Varying a minibinder against a DUF2663 protein

The target is a DUF2663 domain-containing protein from Bacillaceae.

Target sequence: MEEVIKNLEDWTDPATKQMLQNLVERKRKYDRLKSQHQLILFVAVSFSCFYFYYVYRLIYLPHFHSVTALFSAFFDDRFNPFFLFALLAVYGITGIWKRKADEAEEEFEALRREIIDKSKDLWDDGGSWRKRHIVFEIMKNHFDINLYHENK

Starting binder sequence: SLFTIMMFKPTIAMIEFLISLLRPIGKEAPPEAKPIIRNAIRGFQDDEEYLEEELEEAEEEEAASN

Computed backbone of the complex, before any changes:
Amino acid sequence: MEEVIKNLEDWTDPATKQMLQNLVERKRKYDRLKSQHQLILFVAVSFSCFYFYYVYRLIYLPHFHSVTALFSAFFDDRFNPFFLFALLAVYGITGIWKRKADEAEEEFEALRREIIDKSKDLWDDGGSWRKRHIVFEIMKNHFDINLYHENK
Amino acid sequence: SLFTIMMFKPTIAMIEFLISLLRPIGKEAPPEAKPIIRNAIRGFQDDEEYLEEELEEAEEEEAASN
């Protein structure tokens, strides 16, 4: 459990501290998958540019004078099947990571909204309202989690 | 976050370049290949929009941390 959550004062009960810890863990999973997807997407786009340059310089320019020659060169090239397979594989992996990141986002948002909706029950006396903002500021400043609004 | 901002702009530029190459190919393509090329362009446009939204968010976070 995060020290900041563990060290919250007694007006936040242990069950609420555990919910906040679970929220932090879901946020971290989402951020990790999002970063990985963005890196994979950058690699995919960069490889696409490389493949276009490869086809243009090595297949198109030598054979542009004849459609038949161009077709034959494209399919007869020794390395072209490897690059096409790699390109398809990288974009497939990009799609998989996008889905994983979206699922992690949905899991995080579901718990975040539950905490916002139940905030009256979690901090249910008059003094707790002001103290609730202390917890929300801690979550925002330490973990980049906004608990003030259901919408991002 | 500065690293993220520095990576997104070149990636967006590369996507725009790839789209600009695919459009003329789509015009000259046989009717059977036109849907494939349109779907590829749409895929790149979706990726570009995604990265533009993420770039805007990253720039807002960087400004707020000053």
């Amino acid at each position: 459990m995060e020290e900041v959550i563990k060290n919250l004062e007694d007006w936040t009960d242990p069950a609420t501290k555990q919910m906040l810890q679970n929220l932090v863990e879901r946020k971290r999973k989402y951020d990790r998958l999002k970063s990985q997807h963005q890196l994979i997407l950058f690699v995919a786009v960069s490889f696409s540019c490389f493949y276009f340059y490869y086809v243009y310089r090595l297949i198109y320019l030598p054979h542009f004078h004849s459609v038949t020659a161009l077709f034959s060169a494209f399919f007869d090239d020794r390395f072209n099947p490897f690059f096409l397979f790699a390109l398809l594989a990288v974009y497939g992996i990009t799609g998989i990571w996008k889905r994983k990141a979206d699922e992690a986002e949905e899991e995080f948002e579901a718990l975040r909204r539950e905490i916002i909706d139940k905030s009256k029950d979690l901090w249910d006396d008059g003094g707790s309202w002001r103290k609730r903002h202390i917890v929300f500021e801690i979550m925002k400043n330490h973990f980049d989690i906004n608990l003030y609004h259901e919408n991002k | 976050s500065l690293f993220t901002i520095m990576m997104f702009k070149p990636t967006i530029a590369m996507i725009e370049f790839l789209i600009s190459l695919l459009r003329p190919i789509g015009k000259e393509a046989p009717p059977e290949a036109k849907p494939i090329i349109r779907n590829a362009i749409r895929g790149f446009q979706d990726d570009e929009e995604y990265l533009e939204e993420e770039l805007e968010e990253a720039e807002e976070e960087e400004a707020a941390s000053n």

All structures and effects on binding described here are computed predictions, not measurements.

Q: What does F44K, in the binder's second helix, do to the starting design?

A: It is expected to reduce affinity sharply. The binder's F44 rests against target Y91, and with lysine there the complex can no longer be modelled with confidence. A charged side chain is probably a poor replacement for a nonpolar one beside this aromatic ring. The starting design remains the current lead.

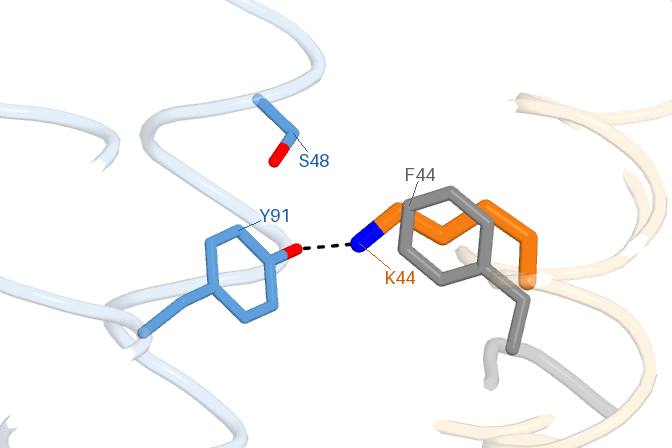
F44K beside target S48 and Y91, with the old side chain in gray, the new one in orange and target residues in blue. These views use one predicted model apiece and draw its polar contacts as dashes; a bond that most other predictions lack is treated as absent in the text.

Q: How does I15Y, in the binder's first helix, fare?

A: A large loss of affinity is expected. I15 makes a hydrophobic contact with target V45, whereas the tyrosine variant has no reliable placement on the target. Tyrosine brings a broad ring and a hydroxyl group, which may be hard to fit where a compact aliphatic side chain sits.

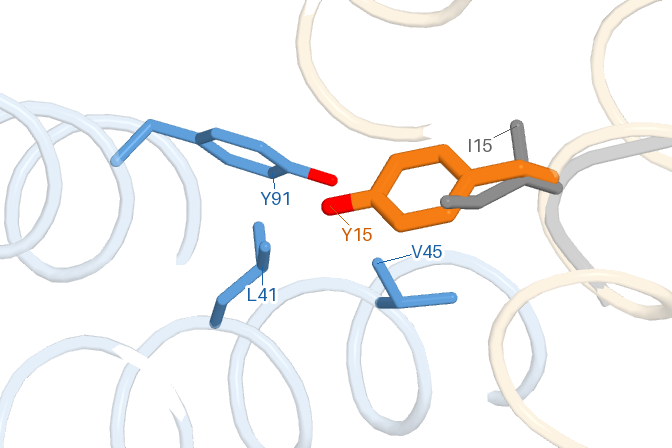
I15Y overlaid on the current lead's pose, with target L41, V45 and Y91.

Q: What about L18F, one turn further along the same helix?

A: This substitution is expected to reduce affinity greatly. L18 lies against target S48 and C49, and no trustworthy bound arrangement emerges with phenylalanine. Both target residues are small, so the helices may approach too closely here to admit a rigid ring, even a hydrophobic one.

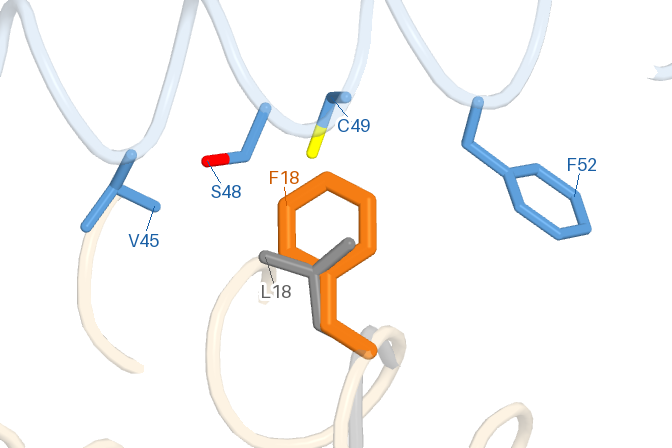
L18F superimposed on the current lead's pose, near target V45, S48, C49 and F52.

Q: What happens with F44S, which puts a small polar residue in the binder's second helix?

A: Predicted affinity falls steeply. Where phenylalanine meets target Y91, serine leaves the binder's position uncertain. Serine is uncharged, so this variant and F44K together suggest that losing nonpolar surface is damaging whether or not a charge is added.

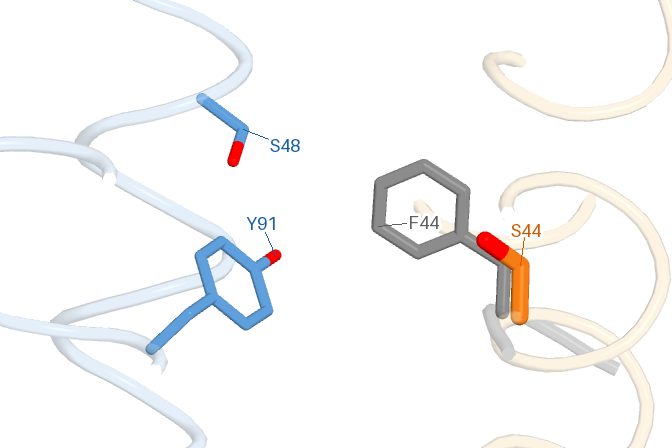
F44S laid onto the current lead's pose, with target S48 and Y91.

Q: And serine in the binder's first helix, L18S?

A: The variant is expected to bind much more weakly. Leucine covers target S48 and C49, but the serine variant yields no dependable model of the complex. Serine is probably too short and polar to fill that space. Taken with L18F, this points to a position sensitive to size in both directions.

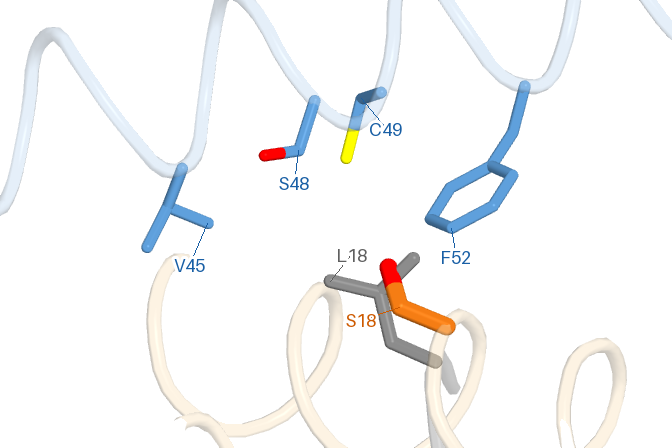
L18S with target V45, S48, C49 and F52.

Q: What is the effect of M7W, near the start of the binder's first helix?

A: Affinity is expected to stay about the same. Methionine leans on target F42, and tryptophan does likewise. This end of the helix seems to have room for a large ring, but the extra bulk finds no new partner. The current lead keeps M7.

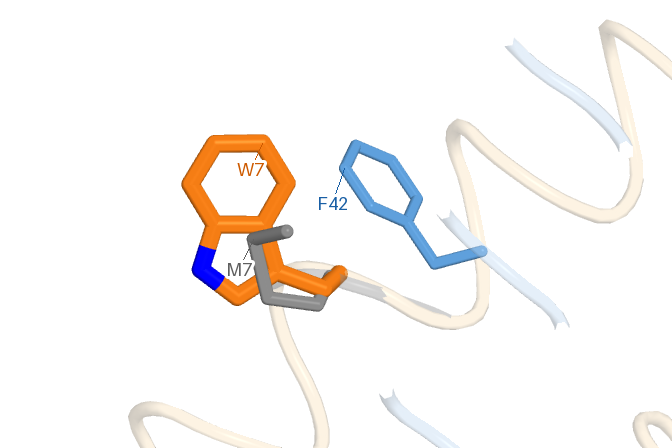
M7W next to target F42.

Q: How does the binder respond to F44V?

A: Valine is expected to reduce affinity substantially. The contact between F44 and target Y91 gives way to a complex too uncertain to interpret. Being hydrophobic is evidently not enough at this position. Valine may be too short, and its branching close to the backbone also makes it a mediocre helix former.

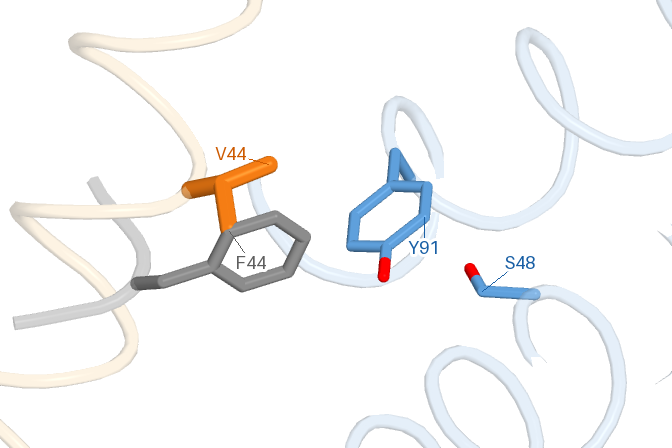
F44V with target S48 and Y91.

Q: What comes of reversing a charge in the binder's second helix with E56K?

A: Predicted affinity is essentially unchanged. Neither glutamate nor lysine makes a lasting contact with the target from this position. Both suit an exposed helix surface, which probably explains why the sign of the charge matters so little. The substitution is not carried forward.

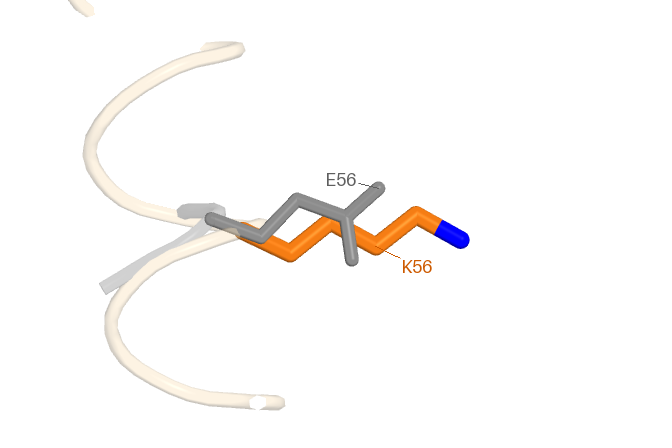
E56K, with no target residue close enough to be drawn.

Q: What if the binder's second helix trades an acid for a hydrophobic residue, as in D47L?

A: This is expected to reduce affinity by a wide margin. D47 sits against target L41, so leucine might seem a natural match, yet the variant cannot be placed confidently on the target. The contacts do not explain the result. One hydrophobic neighbour is a weak basis for judging what a position needs.

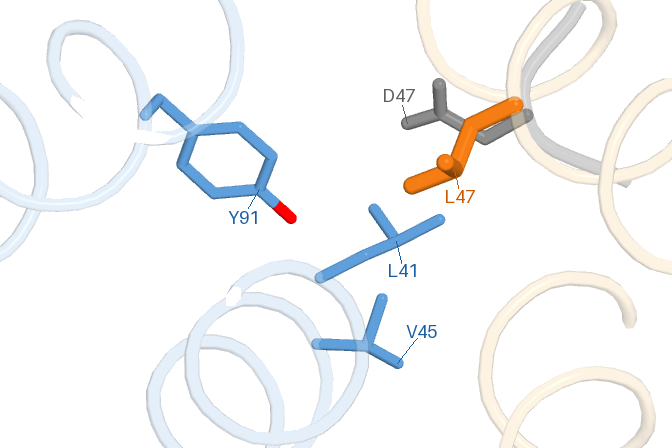
D47L overlaid on the current lead's pose, with target L41, V45 and Y91.

Q: How does M14L, in the middle of the binder's first helix, compare with the current lead?

A: It is expected to reduce affinity. M14 reaches across target F42, V45 and C49, while the leucine variant has no well-defined bound position. The two side chains are similar in size and both are hydrophobic, so shape is the likely difference: unbranched methionine can bend along a surface that forked leucine cannot follow.

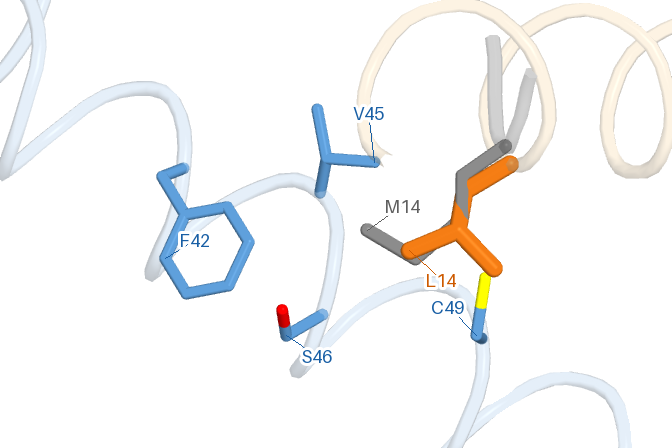
M14L among target F42, V45, S46 and C49.

Q: What does M14T do at the same position?

A: A severe drop in affinity is predicted. Methionine's spread over target F42, V45 and C49 has no counterpart that can be trusted in the threonine model. Threonine is short and carries a hydroxyl, so it probably offers too little reach and too much polarity for this largely nonpolar patch.

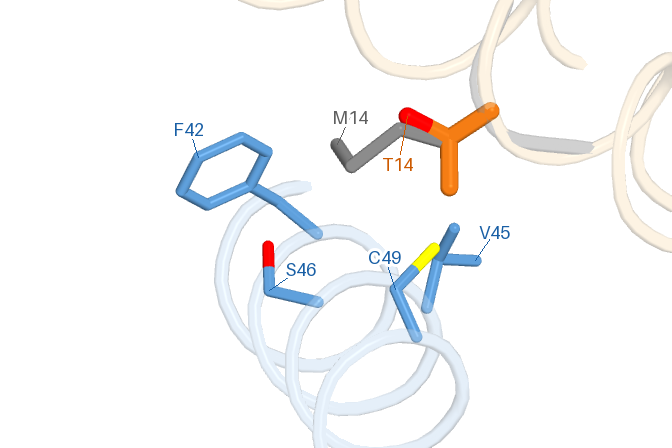
M14T superimposed on the current lead's pose, with target F42, V45, S46 and C49.

Q: And M14V, which has threonine's shape without the hydroxyl?

A: Valine, too, is expected to reduce affinity greatly. Again the docking is uncertain once methionine no longer spans target F42, V45 and C49. Polarity alone therefore seems unlikely to explain M14T. All three replacements are branched and the two shortest fare worst, suggesting a need for length and flexibility.

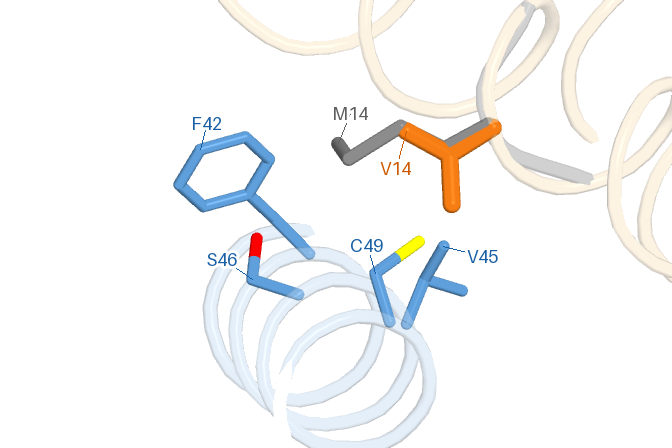
M14V laid onto the current lead's pose, with target F42, V45, S46 and C49.

Q: What follows from exchanging one ring for another with Y50H, in the binder's second helix?

A: Much weaker binding is expected. Y50 does two jobs, nestling against target H37 and L41 and hydrogen bonding to target Q38. With histidine, no convincing complex is found. Histidine can form hydrogen bonds, but its smaller ring may be unable to supply both the packing and the reach of tyrosine.

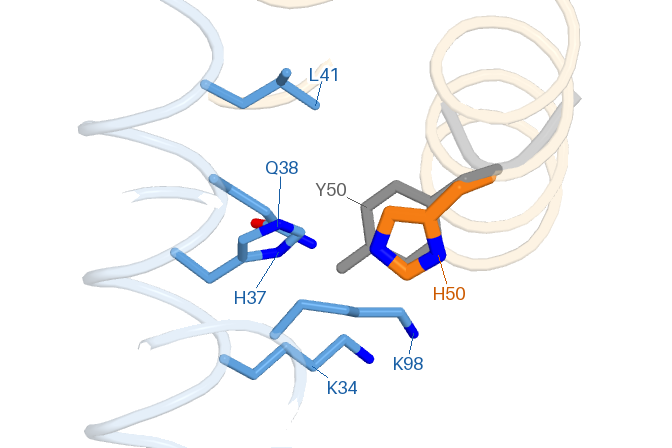
Y50H overlaid on the current lead's pose, with target K34, H37, Q38, L41 and K98.

Q: How does I15F fare in the binder's first helix?

A: It is expected to reduce affinity sharply. Isoleucine fits against target V45, whereas phenylalanine leaves the binding geometry unresolved. Since I15Y behaves the same way, the likely trouble is the bulk of the ring that the two share, more than tyrosine's hydroxyl.

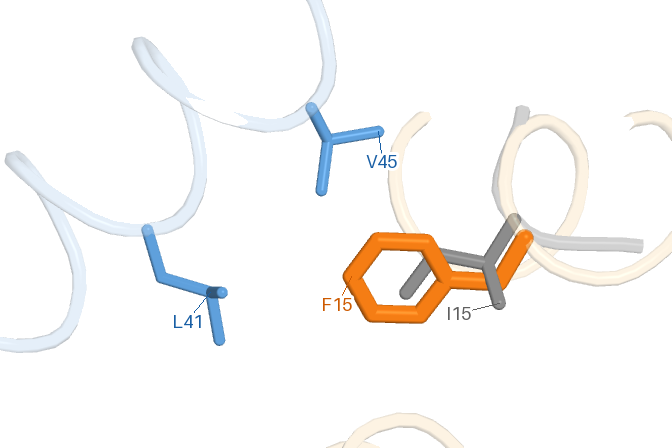
I15F superimposed on the current lead's pose, with target L41 and V45.

Q: What about adding a positive charge to that helix with S20K?

A: No appreciable change in affinity is expected. Serine has no persistent partner on the target, and the longer lysine gains none. The position probably faces solvent, where a charge is easily accommodated. The starting design is still the current lead.

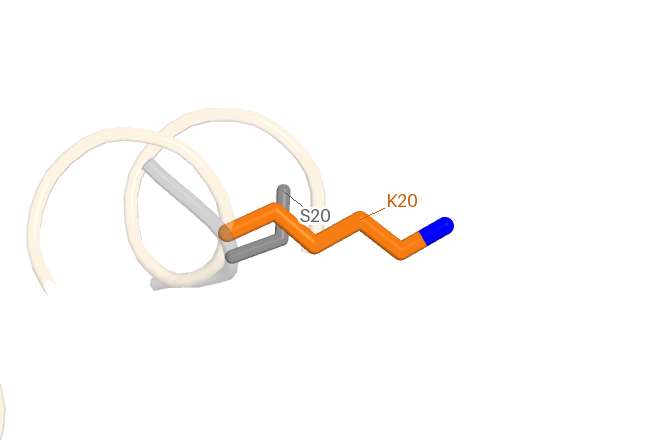
S20K, with no target residue near enough to be shown.

Q: What does F44L do in the binder's second helix?

A: Leucine is expected to enhance affinity. Phenylalanine packs against target Y91 while leucine only grazes it, so the direct contact does not account for the gain. One possibility is that leucine retains nonpolar bulk that lysine, serine and valine do not adequately provide, while favoring the helix and fitting more easily than a ring. The F44L variant becomes the current lead.

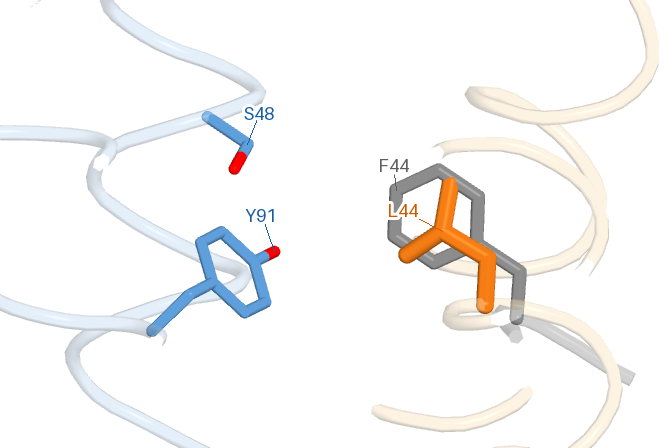
F44L with target S48 and Y91.

Q: What is the effect of E61K, near the end of the binder's second helix?

A: Predicted affinity rises. E61 sits close to D144, in a loop of the target, putting two negative charges side by side. Lysine forms a salt bridge with that aspartate, so the gain probably comes from turning repulsion into attraction. The same reversal at binder position 56, which has no target partner, makes little difference. The current lead now carries F44L/E61K.

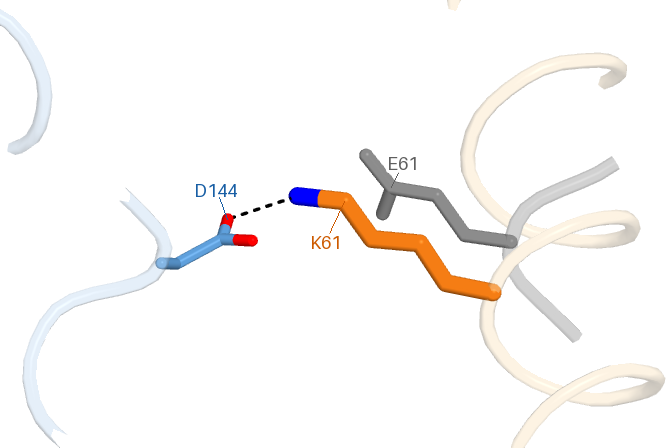
E61K beside target D144.

Q: What happens when P10T replaces a proline within the binder's first helix?

A: This substitution is expected to enhance affinity. Proline makes no sustained contact with the target, whereas threonine brushes target F42, and the binder's M7 gains a contact with target Q38. Proline lacks the backbone amide hydrogen that a regular helix uses, so replacing it may help the helix settle against the target. That could matter more than threonine's own light touch. The current lead becomes F44L/E61K/P10T.

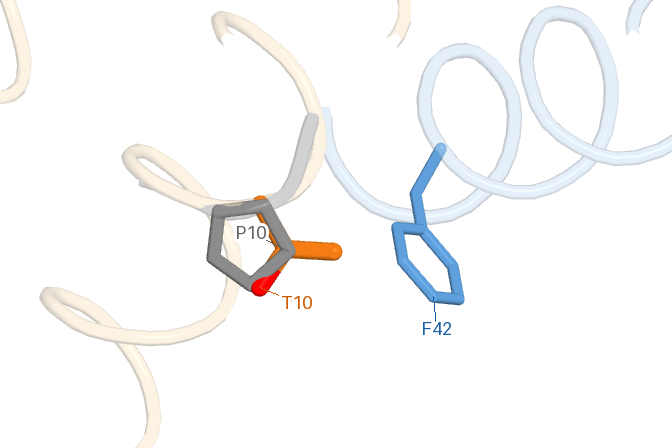
P10T next to target F42.

Q: How does L18M, in the binder's first helix, fare on this background?

A: Methionine is expected to reduce affinity. In the current lead, L18 contacts target S48, C49 and F52. Methionine meets the same residues, and the binder's Y50 even regains its contact with target L41, so the contacts leave the loss unexplained. Leucine may fill the space more snugly, or give up less freedom of motion on binding. The current lead keeps L18.

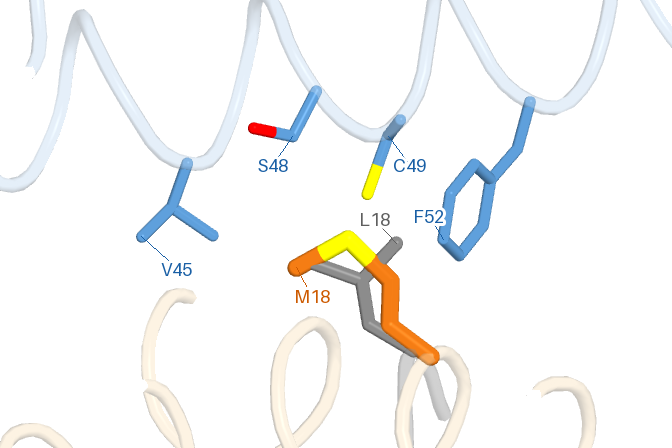
L18M with target V45, S48, C49 and F52.

The best design overall is P10T/F44L/E61K, which is expected to bind far more strongly than the starting design and has a confidently modelled interface.

Final binder sequence: SLFTIMMFKTTIAMIEFLISLLRPIGKEAPPEAKPIIRNAIRGLQDDEEYLEEELEEAEEKEAASN

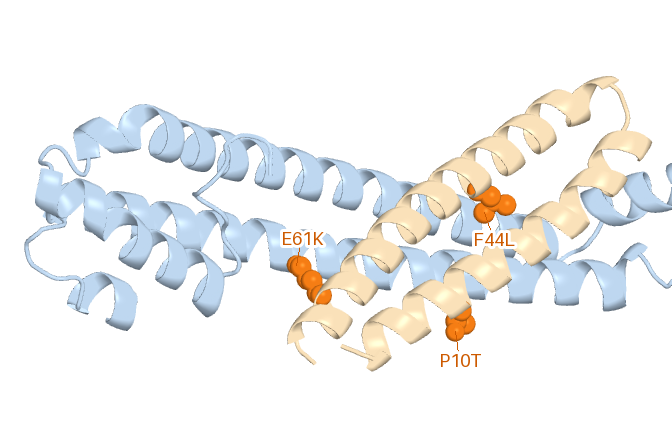
The whole final complex, with the target in pale blue, the binder in pale orange and the side chains changed by P10T/F44L/E61K as orange spheres.

For this target, the predictions favor a binder whose first helix lays a mostly hydrophobic stripe along the target helix from Q38 to F52. The binder's M7, F8 and T11 together cover target Q38, F42 and V45, while its L21 and L22 meet target F52. Beyond the helix, its P30 lies against target F71. The middle of the stripe is particular about shape. Binder position 14 favors long, flexible methionine across target F42, V45, S46 and C49, position 15 favors isoleucine over an aromatic ring, and position 18 favors leucine over phenylalanine, serine or methionine. Position 10 does better with threonine than proline, and position 7 accepts either methionine or tryptophan.

On the binder's second helix, the predictions favor leucine at 44, D47 and L51 against target L41, and a tyrosine at 50 that packs against target H37, Q38 and K98 while hydrogen bonding to Q38. Complementary charges complete the site: binder E54 pairs with target K34 and also hydrogen bonds to target Q38, and binder K61 pairs with target D144. The binder choices predicted to weaken binding are branched residues at 14, rings at 15 or 18, serine or methionine at 18, short or charged residues at 44, leucine at 47, histidine at 50 and glutamate at 61. Lysine at 20 or 56, away from the target, is expected to make little difference.